Mutating a nanobody against a DUF1801 domain-containing protein

The target was a DUF1801 domain-containing protein from Terriglobia.

Target sequence: MPAARKAPSKANADFKPVFAALQQILKPYEGRLKAVHDNPDYYYLETHEPTYKNRRMFFAAVRTGRNYVSYHLMPVYGIPELQKSISPALKKRMQGKACFNFTQVDEACFKELAALTKEGFAKFKNIKFI

Starting nanobody sequence: QVQLQESGGGLVQAGGSLRLSCAASGSTFGIIGMGWYRQAPGKEREFVAAIFWDDITEYADSVKGRFTISRDNAKNTVYLQMNSLKPEDTAVYYCAVTKLEDYLKDYWGQGTQVTVSS

Predicted complex (target, then binder):
Amino acid sequence: MPAARKAPSKANADFKPVFAALQQILKPYEGRLKAVHDNPDYYYLETHEPTYKNRRMFFAAVRTGRNYVSYHLMPVYGIPELQKSISPALKKRMQGKACFNFTQVDEACFKELAALTKEGFAKFKNIKFI
Amino acid sequence: QVQLQESGGGLVQAGGSLRLSCAASGSTFGIIGMGWYRQAPGKEREFVAAIFWDDITEYADSVKGRFTISRDNAKNTVYLQMNSLKPEDTAVYYCAVTKLEDYLKDYWGQGTQVTVSS
């Protein structure tokens, strides 16, 4: 079994379209949020201003891992209304309370993630994080 | 609401160690930070240590190198390992959590007494 960080991985090669599709969900928020990581394997958005104990608040990220591409959405972690609205299909992709893992493009789940992201952004605006 | 149950306080000689625990129960959704504060008689409550959603930790200068904060996410529990205790560490130690959904509202335990004798 090749080392995860040295050898090419069929999972990583298959993951580039998955990463790109998930990243596109977040791209419209760039500018109103700050991209503090922006490379082929990691896209990470946070607030421009410190909002929590002198720290900027994490909003969302896409990260390519060894076994899947993960989509992290902090509003889902912190707002029960959003957590409760997650469909059974998308829940099967959850790890923890705010991370969604994918090995292939799933248009229905990605459309739902886009909607959750839009609602999460609105909630952060309402509580003055943005 | 979230309930916080502290334990592990007590009397200890200078140079000794204690481990505080704080178990969060009830409405634990959306906790983005957990930490410890302390208040000595006649003084303001002061920050001791915190651990955040991303596992970053912070410590007051007075406890760096002696205290270690950690957590067990499966148990919603935060720990404070206190080593090399000094008489000036004597205080009521409060567990606190911050919830995102309530505009970063802090929730507090009832406190546990730590007394360090010389």
């Amino acid at each position: 079994m090749p080392a995860a960080r040295k050898a090419p991985s069929k999972a990583n090669a298959d993951f580039k379209p998955v990463f790109a599709a998930l990243q596109q969900i977040l791209k419209p928020y760039e500018g109103r949020l700050k991209a503090v990581h922006d490379n082929p394997d990691y896209y990470y958005l946070e607030t421009h201003e410190p909002t929590y104990k002198n720290r900027r608040m994490f909003f969302a990220a896409v990260r390519t891992g060894r076994n899947y591409v993960s989509y992290h959405l902090m509003p889902v972690y912190g707002i029960p209304e959003l957590q409760k609205s997650i469909s059974p299909a998308l829940k099967k992709r959850m790890q923890g309370k705010a991370c969604f893992n994918f090995t292939q493009v799933d248009e229905a789940c990605f459309k739902e993630l886009a909607a959750l992201t839009k609602e999460g952004f609105a909630k952060f605006k309402n509580i003055k994080f943005i | 609401q979230v309930q916080l149950q502290e334990s592990g306080g007590g009397l200890v000689q200078a140079g000794g160690s204690l481990r505080l625990s704080c178990a969060a129960s009830g409405s634990t959704f959306g906790i983005i930070g957990m930490g410890w504060y302390r208040q000595a008689p006649g003084k303001e409550r002061e920050f001791v240590a915190a651990i955040f959603w991303d596992d970053i930790t912070e410590y007051a200068d007075s406890v760096k190198g002696r205290f270690t904060i950690s957590r067990d996410n499966a148990k919603n529990t935060v720990y404070l390992q206190m080593n090399s205790l000094k008489p000036e560490d004597t205080a009521v130690y409060y567990c606190a959590v911050t919830k995102l959904e309530d505009y970063l509202k802090d929730y507090w335990g009832q406190g546990t007494q730590v007394t360090v004798s010389s």

All structures and mutation effects described here were predicted by computation, not measured.

Round 1. The mutations L100→W/E101→K (numbered sequentially along the chain) reduced predicted target engagement relative to the starting design, which remained the parent sequence. In the binder's CDR3, L100 had nestled against target G78, F124 and F129, and E101 had rested on target P80. The mutant could not be placed reliably on the target, so its contacts were unknown. Tryptophan may have been too bulky for the leucine's hydrophobic site, but its effect could not be separated from the charge reversal next door.

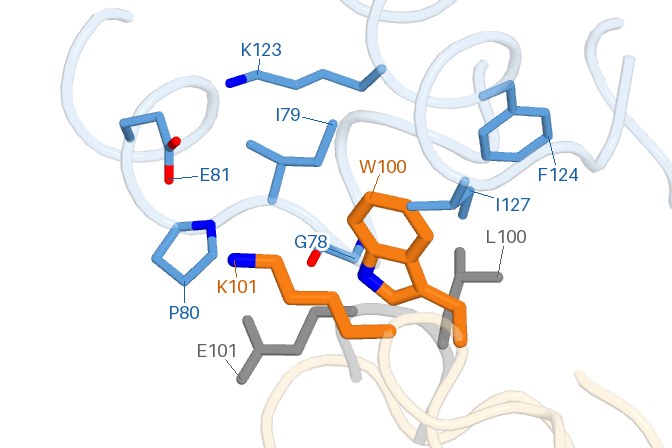
L100→W/E101→K near target G78, P80, E81 and F124, with old side chains in gray, new ones in orange and target residues in blue. Each close-up shows one of several predicted models, with close polar atoms joined by dashes; the text goes by what most predictions agree on, which may be fewer bonds.

Round 2. With F29→D/F52→M, the binder was expected to hold the target less tightly, and the pair was dropped. F29 in CDR1 had lain across target Y77 through P80 and Q83, while the binder's F52 in CDR2 had leaned on target Y52 and R55. No dependable complex emerged for the mutant. Two aromatic faces went at once, and putting a charged aspartate against a largely nonpolar patch may have added to the cost.

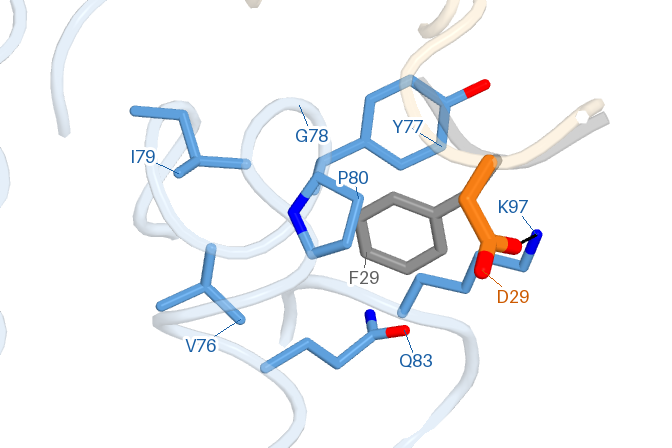
F29→D beside target Y77, G78, I79, P80 and Q83.

Round 3. Binding was evaluated for F29→I/T98→V, which hurt it in the prediction and was not kept. T98 in CDR3 had both touched target Y52 and hydrogen-bonded to it. Valine has nearly the same shape but lacks the hydroxyl, and isoleucine at binder position 29 stays hydrophobic but lacks the flat ring. Either loss could have mattered, and the mutant's placement was too uncertain to tell.

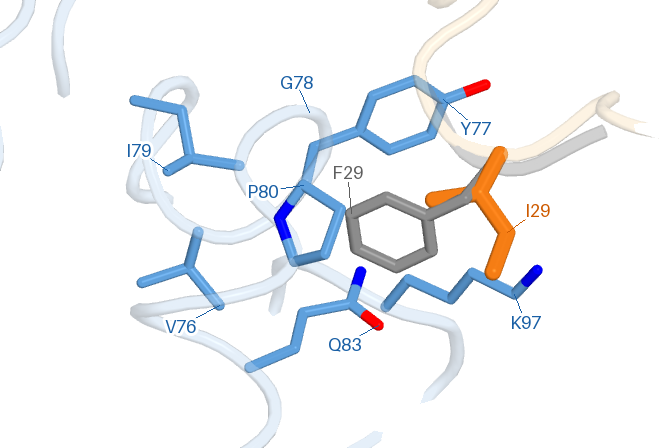
F29→I alongside target V76 through P80 and Q83.

Round 4. With the parent sequence as the baseline, W53→D/L100→W lowered computed affinity, so the starting design stood. W53 in CDR2 had spread over target Y52, R55, M57, F58 and M74. Aspartate could in principle pair with the arginine, but could hardly cover the hydrophobic residues around it. No clear binding mode was found. Tryptophan at binder position 100 had now appeared in two losing pairs, though never alone.

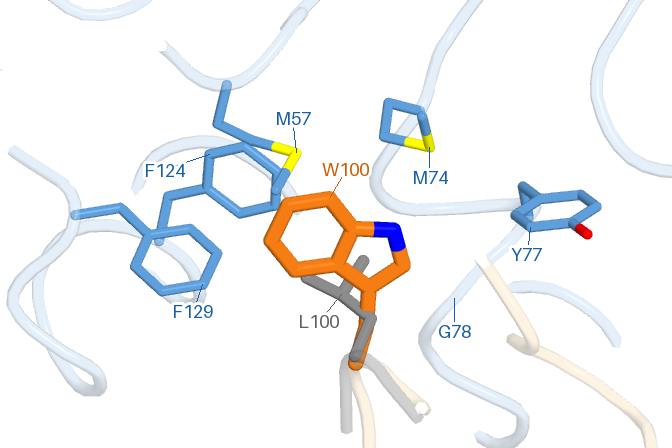
L100→W laid onto the parent's pose, among target M57, M74, G78, F124 and F129.

Round 5. When the binder took on T28→H/E58→Q, the result was an improvement in predicted binding, and this became the parent sequence. In CDR2, E58 had only grazed target R55, whereas Q58 hydrogen-bonded to the backbone of target K53. Glutamine's amide can donate a hydrogen bond, which glutamate's carboxylate cannot, and that may have suited this loop. In CDR1, T28 had made no lasting contact, while H28 brushed target Y77 and K97. Elsewhere, binder I32 gained contact with target M74 and binder I56 with target R55, while binder F29 let go of target I79 and P80, and binder W53 of target Y52. The credit belonged to the pair.

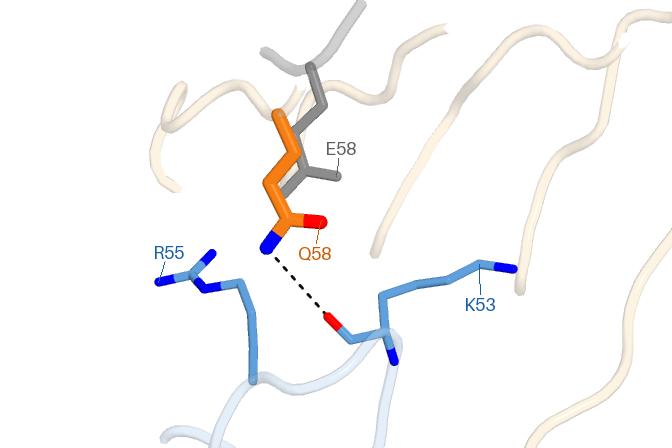
E58→Q with target K53 and R55.

Round 6. The effect of I32→S/G33→W was a sharp fall in modelled engagement relative to the new parent sequence, which was retained. In CDR1, I32 had sat against target Y52 and M74, and G33 had just reached target Y52. The mutant had no trustworthy docked position. Serine probably gave up hydrophobic contact, and a tryptophan may not have fitted where there had been no side chain at all.

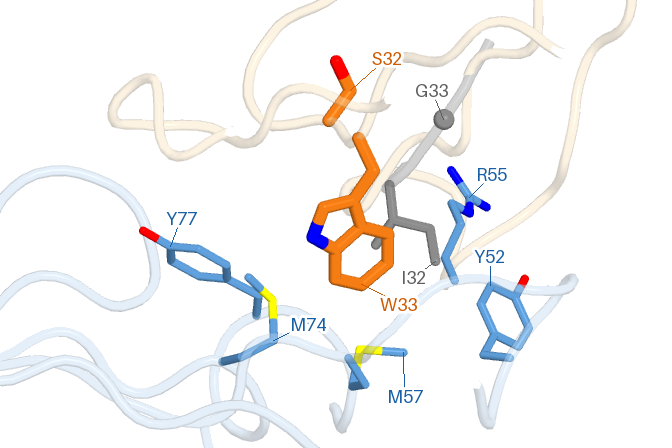
I32→S/G33→W near target Y52, R55, M57, M74 and Y77.

Round 7. With F52→V/T98→S, the binder was predicted to bind less well, and the parent sequence stayed. The binder's F52 had contacted target Y52, K53 and R55, and its T98 still hydrogen-bonded to target Y52. Valine may have been too short to span that loop, whereas serine at least retained a hydroxyl. Without a reliable structure of the mutant complex, this remained a chemical inference.

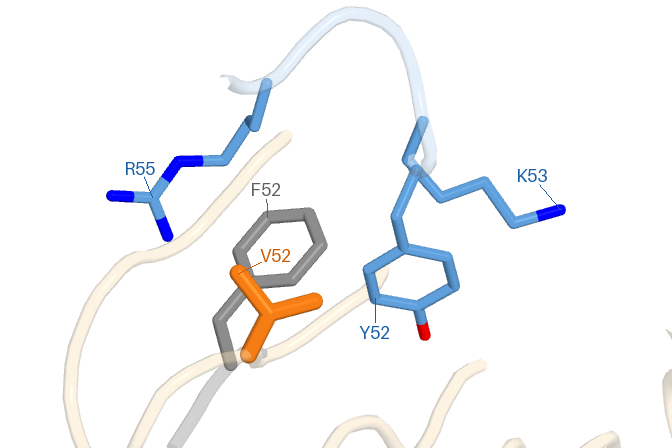
F52→V superimposed on the parent's pose, beside target Y52, K53 and R55.

Round 8. Next came I31→W/W53→M, which hurt computed binding and was set aside. I31 in CDR1 had hydrogen-bonded to target Y77 through the backbone, an interaction that needs no particular side chain. Binder W53 had rested on target F58 and M74, where a slim, flexible methionine might have been a poor substitute for a broad ring. The prediction did not settle on a bound arrangement, and either mutation could have contributed.

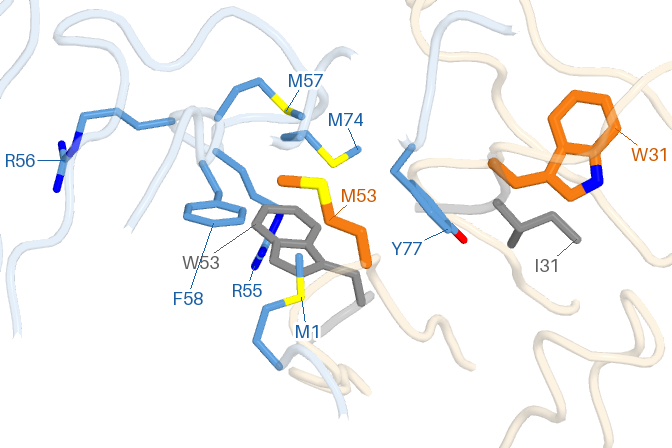
I31→W/W53→M with target R55, M57, F58, M74 and Y77.

Round 9. Against the parent sequence, T98→S/E101→R greatly raised predicted affinity, and both mutations were carried forward. In CDR3, E101 had only skimmed target G78 and I79, but R101 formed a salt bridge with E81 on a target helix. S98 preserved threonine's contact and hydrogen bond with target Y52. Binder F29 regained target P80, and binder W53 regained target Y52 and R55. In exchange, binder F29 lost target K97, binder I32 lost target M74, and binder Y37 lost a hydrogen bond to target K53. The new charge pairing was an attractive explanation, but neither mutation was tested alone. Serine at 98 and a positive charge at 101 had each appeared in a losing pair, a reminder that such a pair need not condemn both its members.

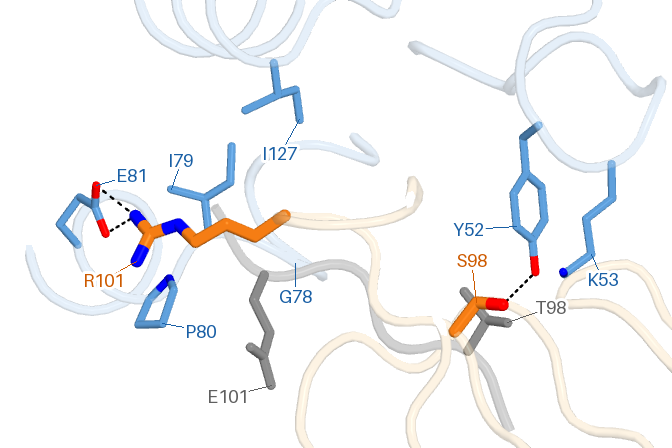
T98→S/E101→R with target Y52, K53 and G78 through E81.

Round 10. Giving the binder I32→A/S98→W led to a large loss of predicted binding, so the parent sequence from round 9 was kept. Both original residues had touched target Y52, with S98 also supplying a hydrogen bond. No convincing complex was obtained. Alanine plausibly left a gap beside the tyrosine, while tryptophan removed the hydroxyl and may have crowded a site that had held only small residues.

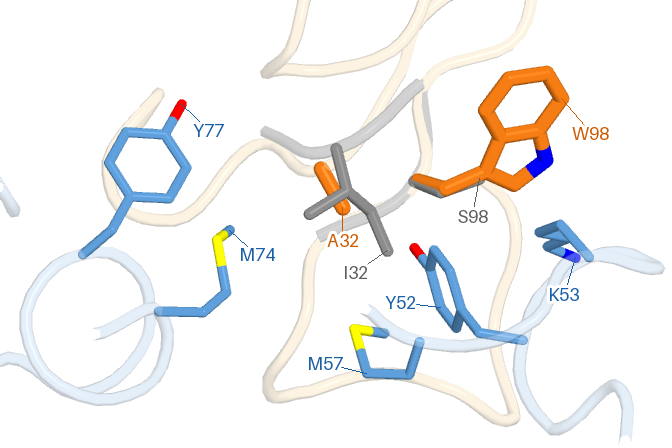
I32→A/S98→W around target Y52, K53, M57, M74 and Y77.

Round 11. For F52→W/Y103→V, modelled engagement was much reduced relative to the parent sequence, and neither mutation was kept. Y103 in CDR3 had fitted against target T51, Y52, I127 and F129, hydrogen-bonding to T51 and to the backbone of target I127 and K128. Valine has neither the reach nor the hydroxyl of tyrosine, which made it a likely liability. Tryptophan at binder position 52 kept an aromatic ring for target Y52, K53 and R55, but whether it fitted was unknown because the mutant's position was unresolved.

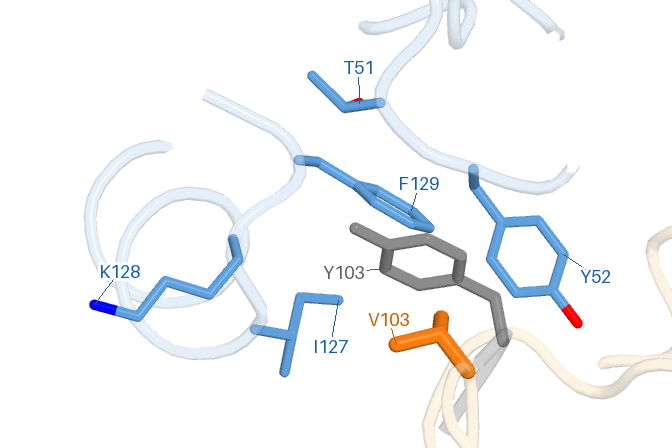
Y103→V among target T51, Y52, I127, K128 and F129.

Round 12. With W53→F/Q58→E, the binder was expected to bind far more weakly, leaving the parent sequence in place. Binder W53 had once more covered target Y52, R55, M57, F58 and M74, a patch that may have been too wide for phenylalanine. Binder Q58 by now made only glancing contact with target K53 and R55, so its contacts gave little reason to expect a penalty from restoring glutamate. Still, with no well-defined mutant complex, a role for that reversal could not be excluded.

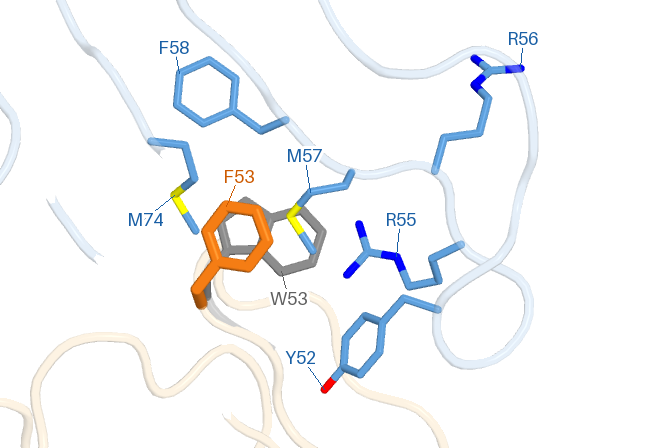
W53→F laid onto the parent's pose, against target Y52, R55, M57, F58 and M74.

Round 13. Binding was computed for D54→G/S98→T, which hurt it badly, and the pair was discarded. D54 in CDR2 had formed a salt bridge with target R55. Glycine removed that charge and may also have loosened the loop. Threonine at binder position 98 had hydrogen-bonded to target Y52 in earlier parents, just as serine did, so the lost aspartate was the more natural suspect. The mutant yielded no reliable geometry to confirm this.

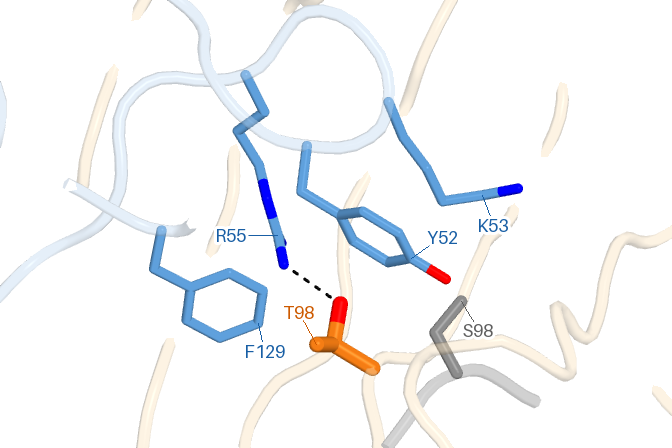
S98→T near target Y52, K53, R55 and F129.

Round 14. Compared with the parent sequence, I31→W/I56→V lowered predicted affinity and was not adopted. Here the new contacts could be read: binder W31 kept the backbone hydrogen bond to target Y77, and V56 in CDR2 touched target R55 as I56 had. The losses lay in CDR3, where L100 no longer met target M74 and Y103 lost its hydrogen bond to target T51. Contacts at the mutated sites did not explain the result, though a small shift in the binder's seating might have.

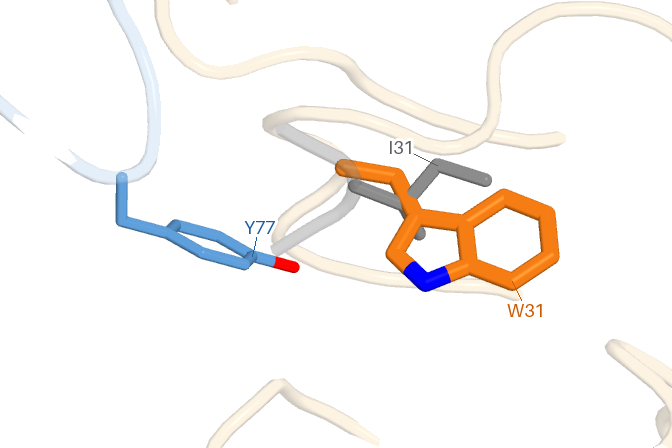
I31→W next to target Y77.

Round 15. When the binder took on F29→L/I32→R, the predicted result was a severe loss of binding, and the parent sequence was unchanged. Binder F29 had lain on target G78 and P80, and binder I32 on target Y52. The mutant could not be located on the target with any certainty. Leucine lacks the ring that often stacks well on glycine and proline, and arginine may have brought a long, charged side chain into a space better suited to a compact hydrophobic one.

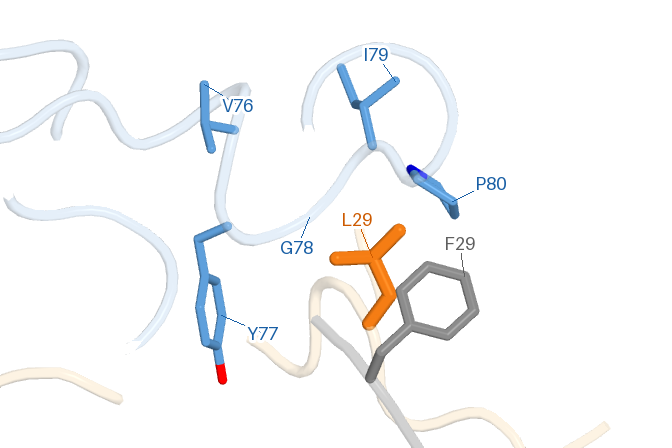
F29→L superimposed on the parent's pose, beside target V76 through P80.

The best design overall came from round 9 and carried T28→H/E58→Q/T98→S/E101→R. It was predicted to bind far better than the starting nanobody, and its interface was modelled with confidence.

Final sequence: QVQLQESGGGLVQAGGSLRLSCAASGSHFGIIGMGWYRQAPGKEREFVAAIFWDDITQYADSVKGRFTISRDNAKNTVYLQMNSLKPEDTAVYYCAVSKLRDYLKDYWGQGTQVTVSS

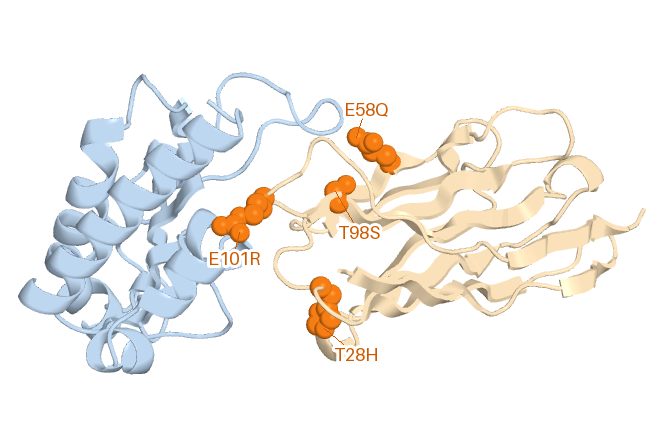
The whole final complex, with the target in pale blue, the binder in pale orange and the side chains that differ from the start as orange spheres.

The predictions favored a binder that surrounded target Y52 and covered the hydrophobic surface beside it. On the binder, this meant a hydrophobic I32, an aromatic F52, a broad W53 ring reaching target M57, F58 and M74, and a small hydroxyl-bearing residue at 98, serine in the best design. Binder L100 filled the patch around target M74, F124 and F129, binder Y103 linked target T51 to the I127–F129 stretch, and binder F29 laid a ring over target G78 and P80.

Around this core, the predictions favored complementary charges: binder D54 with target R55, binder D106 with target K53, and binder R101 with target E81. Binder H28 and Q58 were favored together, although neither made a prominent contact in the final complex. The predictions argued against pairs that shrank or replaced the interface aromatics, exchanged binder I32 for a small or charged residue, removed binder D54, or put tryptophan at binder position 31, 33, 52, 98 or 100. Because every round changed two residues, each of these single-position preferences remained an inference.